Side-chain replacements in a minibinder against a Candida rhodanese domain-containing protein

Target, a rhodanese domain-containing protein from Candida: MTKIYSFSDLRFISRKTLKNWIQNGLSPSGKFLVIDVRDSDYIGGHIKNSINLPSNTFYDFLPNLYKKLYDDNIKVVVFHCMLSQSRGPSATLKFLRGIEEINQLEIKEHANNIDVFVLKGGFSKWQQDYGLDKSLTDNYNEEIWKFGME

Starting binder: MSLEEEVYKSMEESMEIFSPEKVEEFVQEVEGLVGEKSAKNLRRMIKKAEAEKNPAKRRILYAEAIDKLLAEIKTEEKAEKILSILEKLRQ

Folding the sequences together gives this model.
């Protein structure tokens, strides 16, 4: 049976929920990974321990991503971009739709059991609340988020 | 590279070089694709980015504007039309 995913099927989590997972070191389902799909706008910081898979090459990296999630026993994946209104949701959809194309059965079964979310508000909202907290945000540059103050 | 990614890249490049007059032409053309409300919001966001003198801050503001536009164009047909408009205005 093949599920056809659309944008309306995507699940979102709040930045408060993700903050709690980072502070606890785990999601309720186990290990989690945050995937930041920003491209040239991958500046001014990123969510603690997130990895950057730029949207312009995301599809090409998908097989490697599925294997990493299997090898590291990741149970939850959270995608985001700057606003989580286009690139983040699109990457999530590509991820979900690509599971059926996985050739290695164990990797495919693992991916089918991953809880997949989009972070509502993206890095833009995250940095507003949590940018200055080094336990939640890496490499934050507060100055580049202060618009019109020159 | 998908059409979404092509639009993102083309928009980013165009916004750095377009005169205010060309930006206005772009927004007016886009209105037919995304509607008056979305076009008005896009204009506001681009003008905010243009007023920002710091290149890193400006890139963030353009990314927000582009992500909002991309959220409004849901079909390959609209994406192709955006790319065509951008190419025309660059000439």
């Amino acid at each position: 049976m093949t599920k056809i995913y659309s944008f309306s099927d995507l699940r979102f989590i709040s930045r408060k929920t993700l903050k709690n997972w980072i502070q606890n070191g785990l999601s309720p389902s186990g290990k989690f990974l945050v995937i930041d799909v920003r491209d040239s706008d991958y500046i001014g910081g990123h969510i603690k321990n997130s990895i950057n898979l730029p949207s312009n090459t995301f599809y090409d990296f998908l097989p490697n991503l599925y294997k990493k999630l299997y090898d590291d026993n990741i149970k939850v994946v959270v995608f985001h971009c700057m606003l989580s209104q286009s690139r983040g949701p699109s990457a999530t959809l590509k991820f979900l739709r690509g599971i059926e194309e996985i050739n290695q059965l164990e990797i495919k079964e693992h991916a089918n059991n991953i809880d997949v979310f989009v972070l509502k508000g993206g890095f833009s909202k995250w940095q507003q609340d949590y940018g200055l907290d080094k336990s939640l945000t890496d490499n934050y540059n507060e100055e580049i988020w202060k618009f019109g103050m020159e | 590279m998908s059409l979404e990614e092509e639009v993102y890249k083309s928009m980013e490049e165009s916004m750095e070089i377009f005169s205010p007059e060309k930006v206005e032409e772009f927004v007016q053309e886009v209105e037919g694709l995304v509607g008056e409300k979305s076009a008005k919001n896009l204009r506001r966001m681009i003008k905010k980015a243009e007023a920002e003198k710091n290149p890193a801050k400006r890139r963030i503001l353009y990314a927000e504007a582009i992500d909002k536009l991309l959220a409004e164009i849901k079909t390959e047909e609209k994406a192709e039309k955006i790319l065509s408009i951008l190419e025309k205005l660059r000439q």

All structures and effects described here are computed, and none has been measured experimentally.

Variant 1. The starting binder, the first parent sequence, receives Glu5His+Ala71Thr. Glu5 touches target Asn56 and forms a salt bridge with target Lys94, while Ala71 rests against target Gln85. Computed binding goes down sharply. His5 and Thr71 preserve the packing, but the salt bridge disappears, suggesting that negative charge matters at position 5.

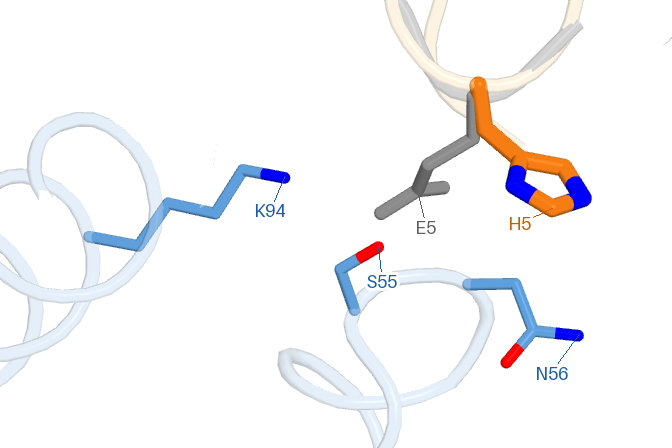
Glu5His beside target Ser55, Asn56 and Lys94, with the old side chain gray, the new one orange and target residues blue. In every panel, a dashed line is a polar contact in that particular model; the discussion ignores those that don't recur across predictions.

Variant 2. Glu12Asp+Ala56Phe replaces a glutamate hydrogen-bonded to target Ser40 and an alanine that grazes target Ile43 and Ile144. The variant ranks far lower. It cannot be placed reliably on the target; a rigid ring at position 56 may fit poorly, although the two effects are not separated.

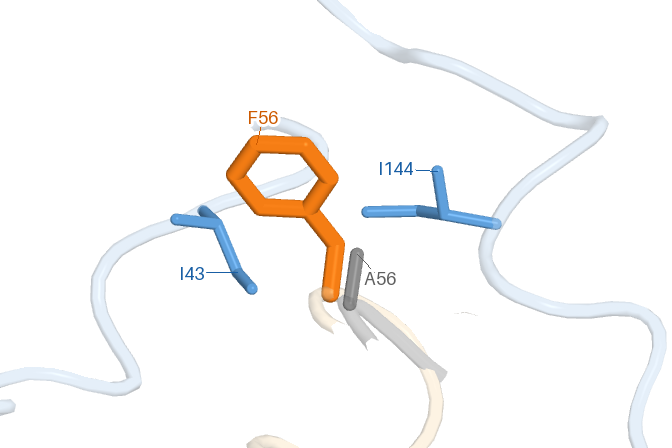
Ala56Phe near target Ile43 and Ile144.

Variant 3. Ile60Leu+Glu64Phe alters binder helix 4. Ile60 sits against target Ile43, Met82, Ile144, Trp145 and Phe147, while Glu64 touches target Leu83 and hydrogen-bonds to target Ser124. The pair comes out ahead in the prediction and enters the parent sequence. Leu60 keeps its target neighbors except Met82, and Phe64 meets target Met82, Leu83, Met149 and Glu150. Covering this largely nonpolar surface plausibly outweighs the hydrogen bonds lost at binder positions 52, 57 and 64.

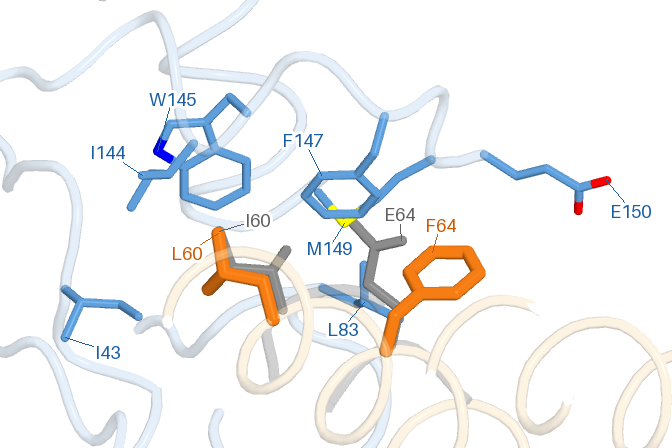
Ile60Leu+Glu64Phe with target Ile43, Leu83, Trp145, Phe147 and Met149.

Variant 4. In Leu60Phe+Ala71Gln, the leucine occupies the hydrophobic patch around target Trp145, and the alanine now only brushes target Gln85 and Ser86. By the score, the variant is far inferior. No dependable binding mode emerges, possibly because phenylalanine is too bulky for the patch.

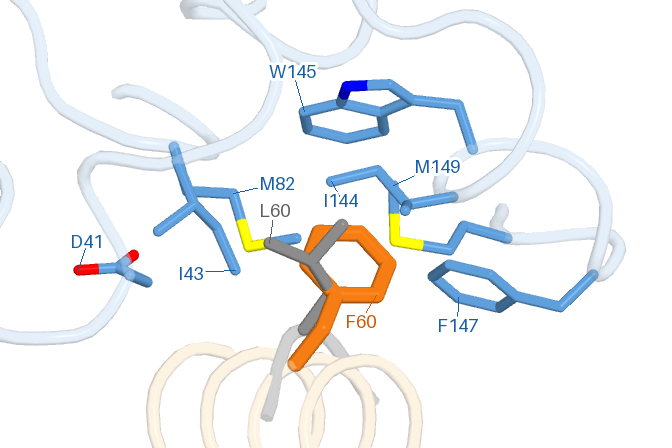
Leu60Phe, superimposed on the parent pose, with target Ile43, Met82, Ile144, Trp145 and Phe147.

Variant 5. Lys48Met+Ala56Leu changes a helix 3 lysine that skims target Phe147 and Gly148, and an alanine touching target Ile144. Computed binding is essentially unchanged, and the parent sequence is retained. Met48 reaches target Met149 and Leu56 adds target Ile43, while binder Lys57 loses target Phe147. Extra nonpolar contact here appears to bring little net benefit.

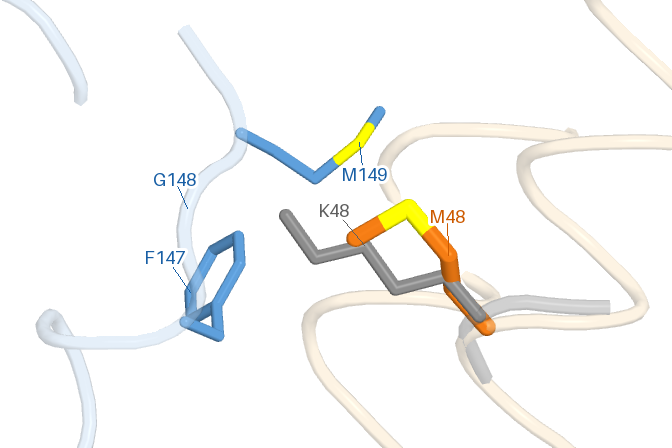
Lys48Met beside target Phe147, Gly148 and Met149.

Variant 6. The replacements are Arg59Tyr+Asp67Gly. Arg59 lies against target Ser40 and Ile43; Asp67 touches target Leu83 and pairs with target Arg87, close to the like charge of target Asp41. The variant falls far behind in the prediction, and its placement is uncertain. Glycine cannot form the salt bridge and tends to destabilize helices, either of which could contribute.

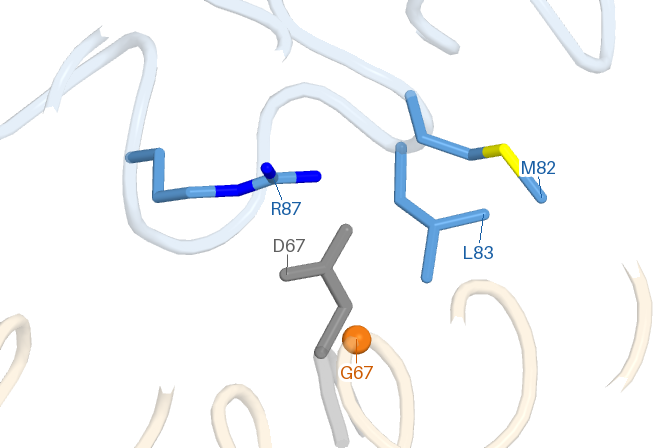
Asp67Gly near target Met82, Leu83 and Arg87.

Variant 7. Lys57Arg+Leu60Glu affects the lysine salt-bridged to target Glu143 and the leucine in the hydrophobic patch. Computed binding drops steeply, leaving no well-defined complex. Because arginine conserves the positive charge, burial of a carboxylate at position 60 is the likelier cause.

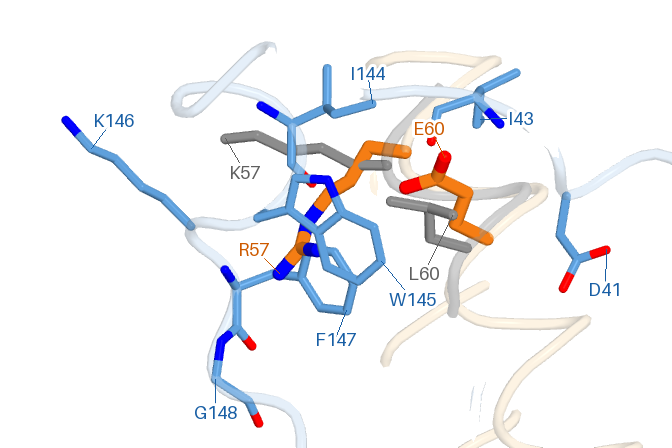
Lys57Arg+Leu60Glu, superimposed on the parent pose, with target Ile43, Ile144, Trp145 and Phe147.

Variant 8. Ala63Asp+Asp67His replaces the alanine resting on target Asp41 and the aspartate paired with target Arg87. This sequence ranks much lower and has no trustworthy pose. It probably sets one carboxylate against another at position 63 while giving up a favorable charge pair at 67.

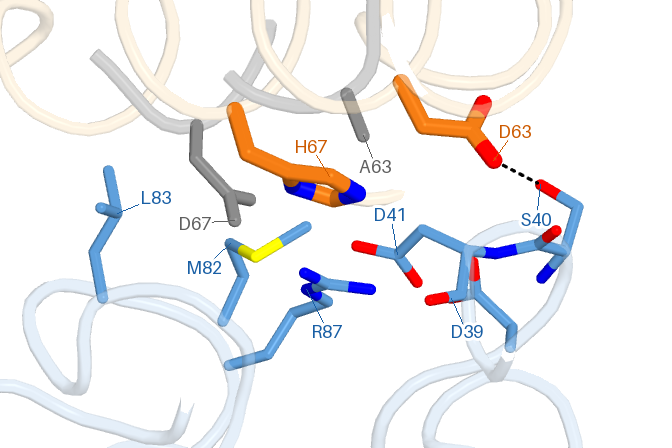
Ala63Asp+Asp67His with target Asp39, Asp41, Leu83 and Arg87.

Variant 9. Glu5Asp+Asp67Phe involves the salt-bridge partners of target Lys94 and Arg87, respectively. The result is markedly inferior by the score, with the binder's position unresolved. Asp5 remains acidic, so suspicion falls mainly on the large, uncharged ring facing target Arg87.

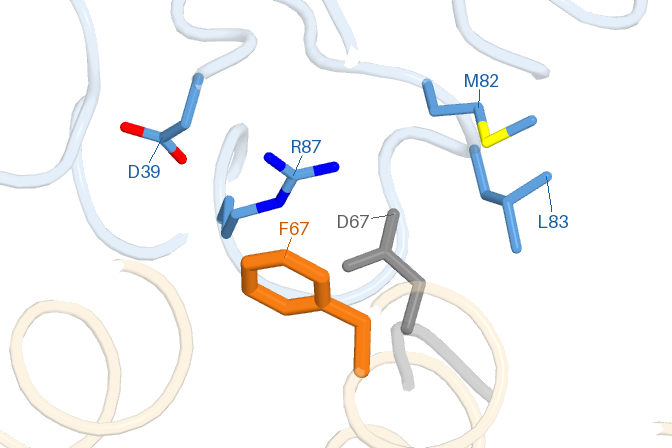
Asp67Phe, superimposed on the parent pose, with target Asp39, Met82, Leu83 and Arg87.

Variant 10. Tyr8Phe+Glu12Asp modifies binder helix 1, where Tyr8 leans on target Arg87 and Glu12 hydrogen-bonds to target Ser40. Computed binding goes up, and both replacements are carried forward. Phe8 touches target Asp39 as well as Arg87, and Asp12 keeps the hydrogen bond. Binder Met1 and Ser2 gain contacts with target Asn56 and Lys94, respectively, so the smaller side chains may together let the helix seat better.

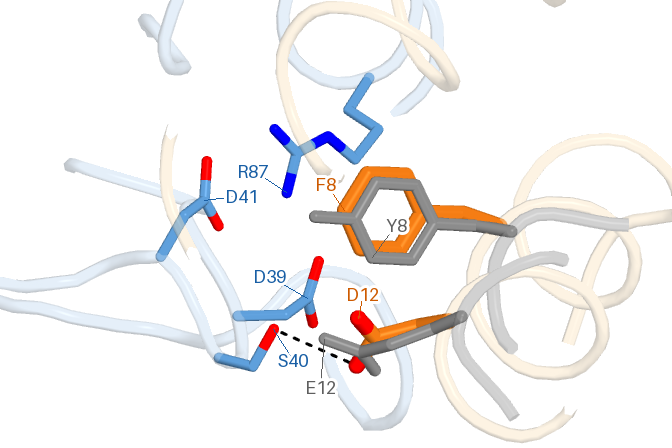
Tyr8Phe+Glu12Asp with target Asp39, Ser40, Asp41 and Arg87.

Variant 11. In Glu4Met+Arg59Tyr, the glutamate hydrogen-bonds to target Ser90 and the arginine lies along target Ser40 and Ile43. The prediction puts this variant far behind. Tyr59 keeps the same neighbors, whereas Met4 finds no stable partner, which points tentatively to the lost hydrogen bond.

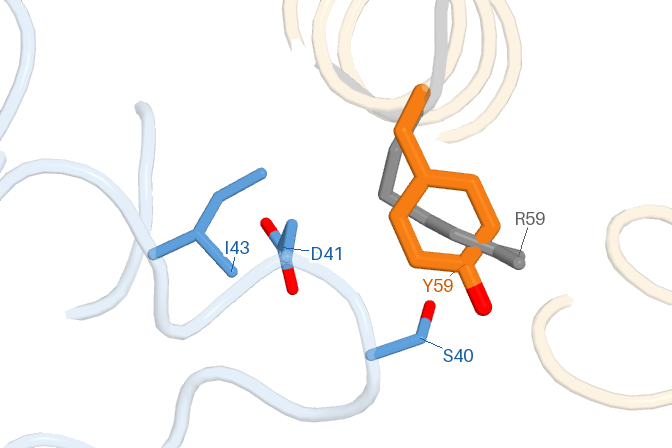
Arg59Tyr beside target Ser40, Asp41 and Ile43.

Variant 12. Leu60Phe+Asp67Gln changes the residues contacting the hydrophobic patch and target Arg87. It ranks far below the parent sequence, without a reliable docking arrangement. Crowding at position 60 and neutralization at 67 are both plausible causes, since glutamine can hydrogen-bond but cannot form an ion pair.

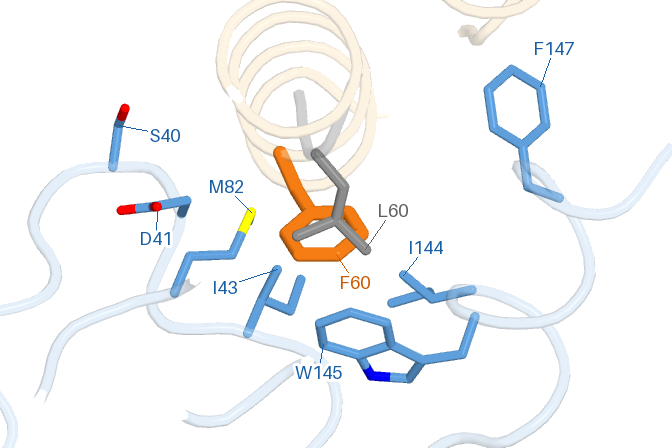
Leu60Phe among target Ile43, Met82, Ile144, Trp145 and Phe147.

Variant 13. Lys48Arg+Leu60Glu replaces a lysine now touching target Gly148 and Met149, together with the leucine in the patch. Computed binding goes down heavily, and the model settles on no clear pose. As in variant 7, the arginine is conservative, implicating the cost of stripping water from Glu60.

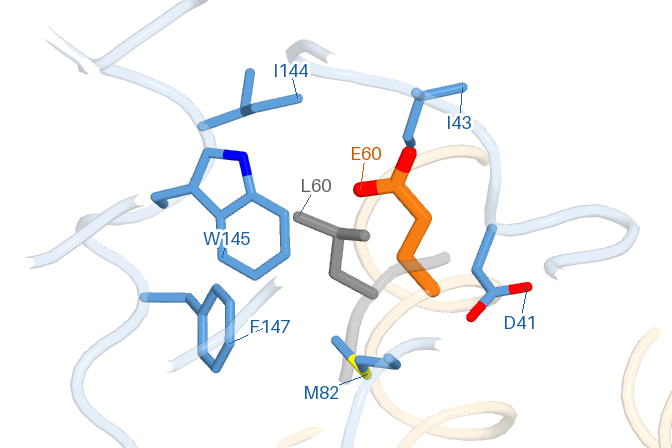
Leu60Glu, superimposed on the parent pose, with target Ile43, Met82, Ile144, Trp145 and Phe147.

Variant 14. Met1Ala+Ser2Asp alters the binder's N terminus, where Met1 touches target Asn56 and Ser2 hydrogen-bonds to target Lys94. The variant ranks about level and is not adopted. Both new residues make only glancing contact, so these terminal interactions seem dispensable.

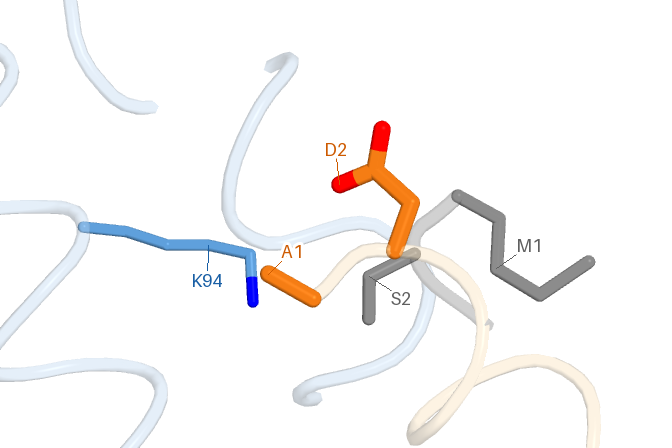
Met1Ala+Ser2Asp near target Lys94, with the parent binder superimposed on the variant pose.

Variant 15. Ala56Ile+Asp67Glu acts on the alanine beside target Ile144 and the aspartate contacting target Leu83 and Arg87. It proves far inferior by the score. Yet those contacts persist, salt bridge included, and Glu67 adds hydrogen bonds to the backbone of target Ser86 and Arg87, although binder Phe8 loses target Asp39. The contacts do not readily explain so large a decline.

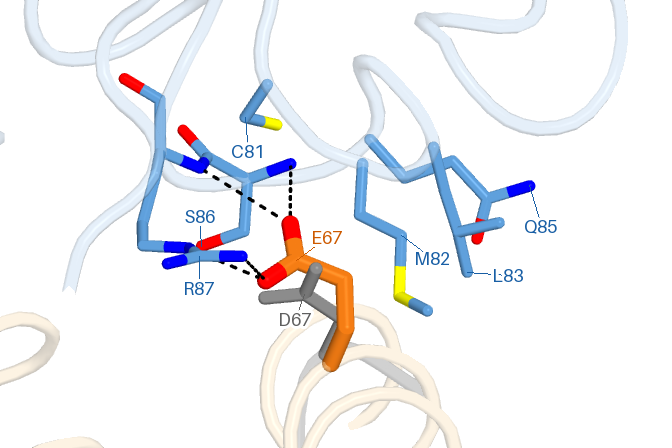
Asp67Glu with target Leu83, Gln85, Ser86 and Arg87.

Variant 16. Phe8Tyr+Lys68Gly replaces a ring lying against target Asp39 and Arg87 and a lysine resting on target Leu83. The variant comes out far behind in the prediction. Tyr8 hydrogen-bonds to target Asp41, but Gly68 has no lasting contact. Despite gains elsewhere, binder Leu60 and Leu61 lose target Met82 and Met149, respectively. Glycine may loosen helix 4, though the restored hydroxyl could also contribute.

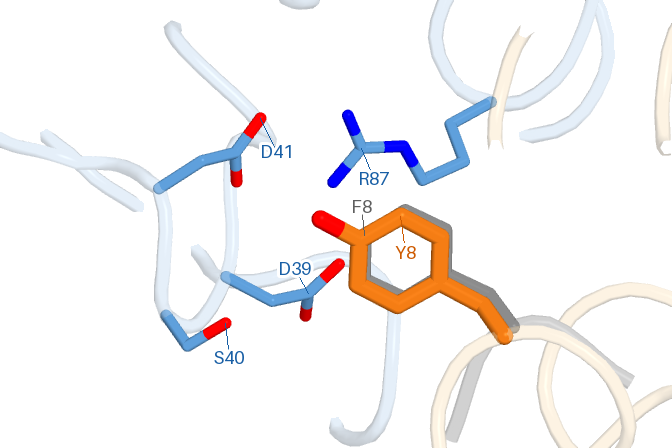
Phe8Tyr with target Asp39, Ser40, Asp41 and Arg87.

Variant 17. The replacements are Glu5Asp+Phe64Tyr. Glu5 touches target Ser55 and pairs with target Lys94, while Phe64 covers target Met82, Leu83 and Met149. The variant ranks higher and becomes the parent sequence. Tyr64 retains the ring's contacts, and Asp5 keeps the salt bridge while adding a hydrogen bond to target Ser55 and packing against target Asn56. Binder Glu4 gains a hydrogen bond to target Ser86, although Phe8 loses target Asp39. A richer polar network may explain the gain, but neither replacement is tested alone.

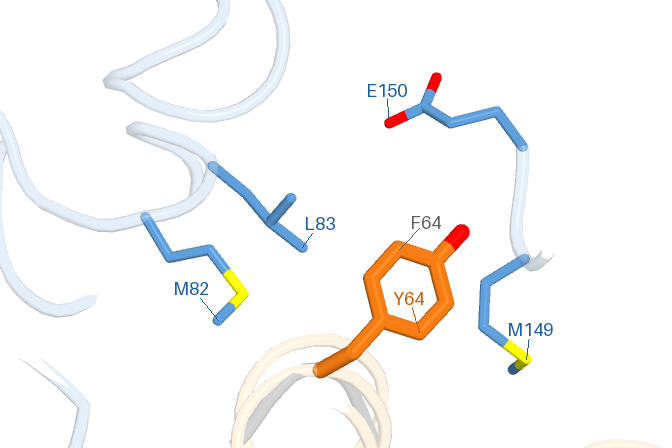
Phe64Tyr with target Met82, Leu83, Met149 and Glu150.

Variant 18. Leu60Glu+Asp67Leu exchanges the leucine in the hydrophobic patch and the aspartate paired with target Arg87. Computed binding falls greatly, and no credible complex is modelled. The swap probably mismatches both sites, putting charge against nonpolar residues and a hydrocarbon against arginine.

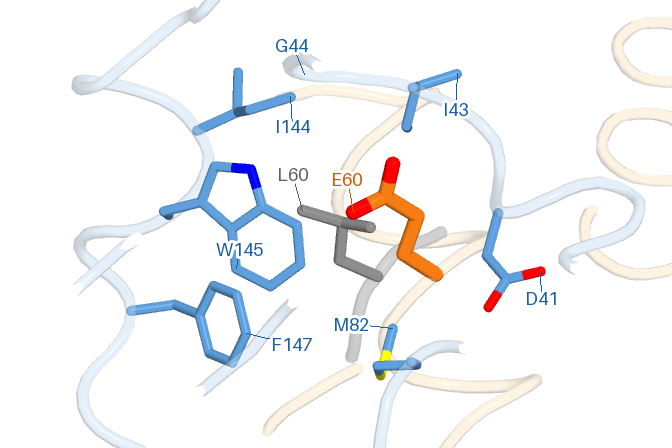
Leu60Glu, superimposed on the parent pose, with target Ile43, Met82, Ile144, Trp145 and Phe147.

The best design is variant 17, which carries Glu5Asp+Tyr8Phe+Glu12Asp+Ile60Leu+Glu64Tyr relative to the start. It ranks far higher than the starting binder, and its interface is predicted with confidence.

Final binder: MSLEDEVFKSMDESMEIFSPEKVEEFVQEVEGLVGEKSAKNLRRMIKKAEAEKNPAKRRLLYAYAIDKLLAEIKTEEKAEKILSILEKLRQ

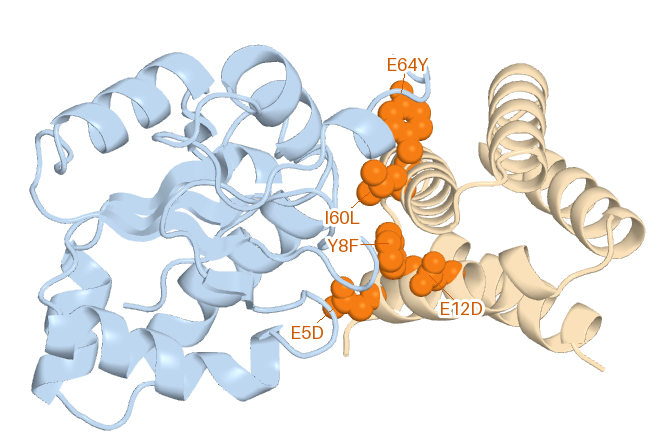
The final complex, with the target pale blue, the binder pale orange and side chains that differ from the start as orange spheres.

The predictions favor a binder with a nonpolar center on helix 4 and acidic anchors nearby, although paired replacements make each positional preference an inference. Position 60 suits an aliphatic residue such as leucine against target Ile43, Met82, Ile144, Trp145 and Phe147. Position 64 suits an aromatic ring over target Met82, Leu83 and Met149. Aspartate is favored at 67, opposite target Arg87, since every variant replacing it, even with glutamate, ranks far lower. On helix 1, the preferred arrangement has Glu4 at target Ser86 and Ser90, Asp5 at target Ser55 and Lys94, Phe8 on target Arg87, and Asp12 at target Ser40.

The predictions argue against charge or an aromatic ring at binder position 60, an acid at 63 facing target Asp41, glycine at 67 or 68, and loss of the acids at 4 and 5. Positions 1, 2 and 48 appear more permissive, while position 56 accepts leucine but fares poorly in the variants carrying phenylalanine or isoleucine.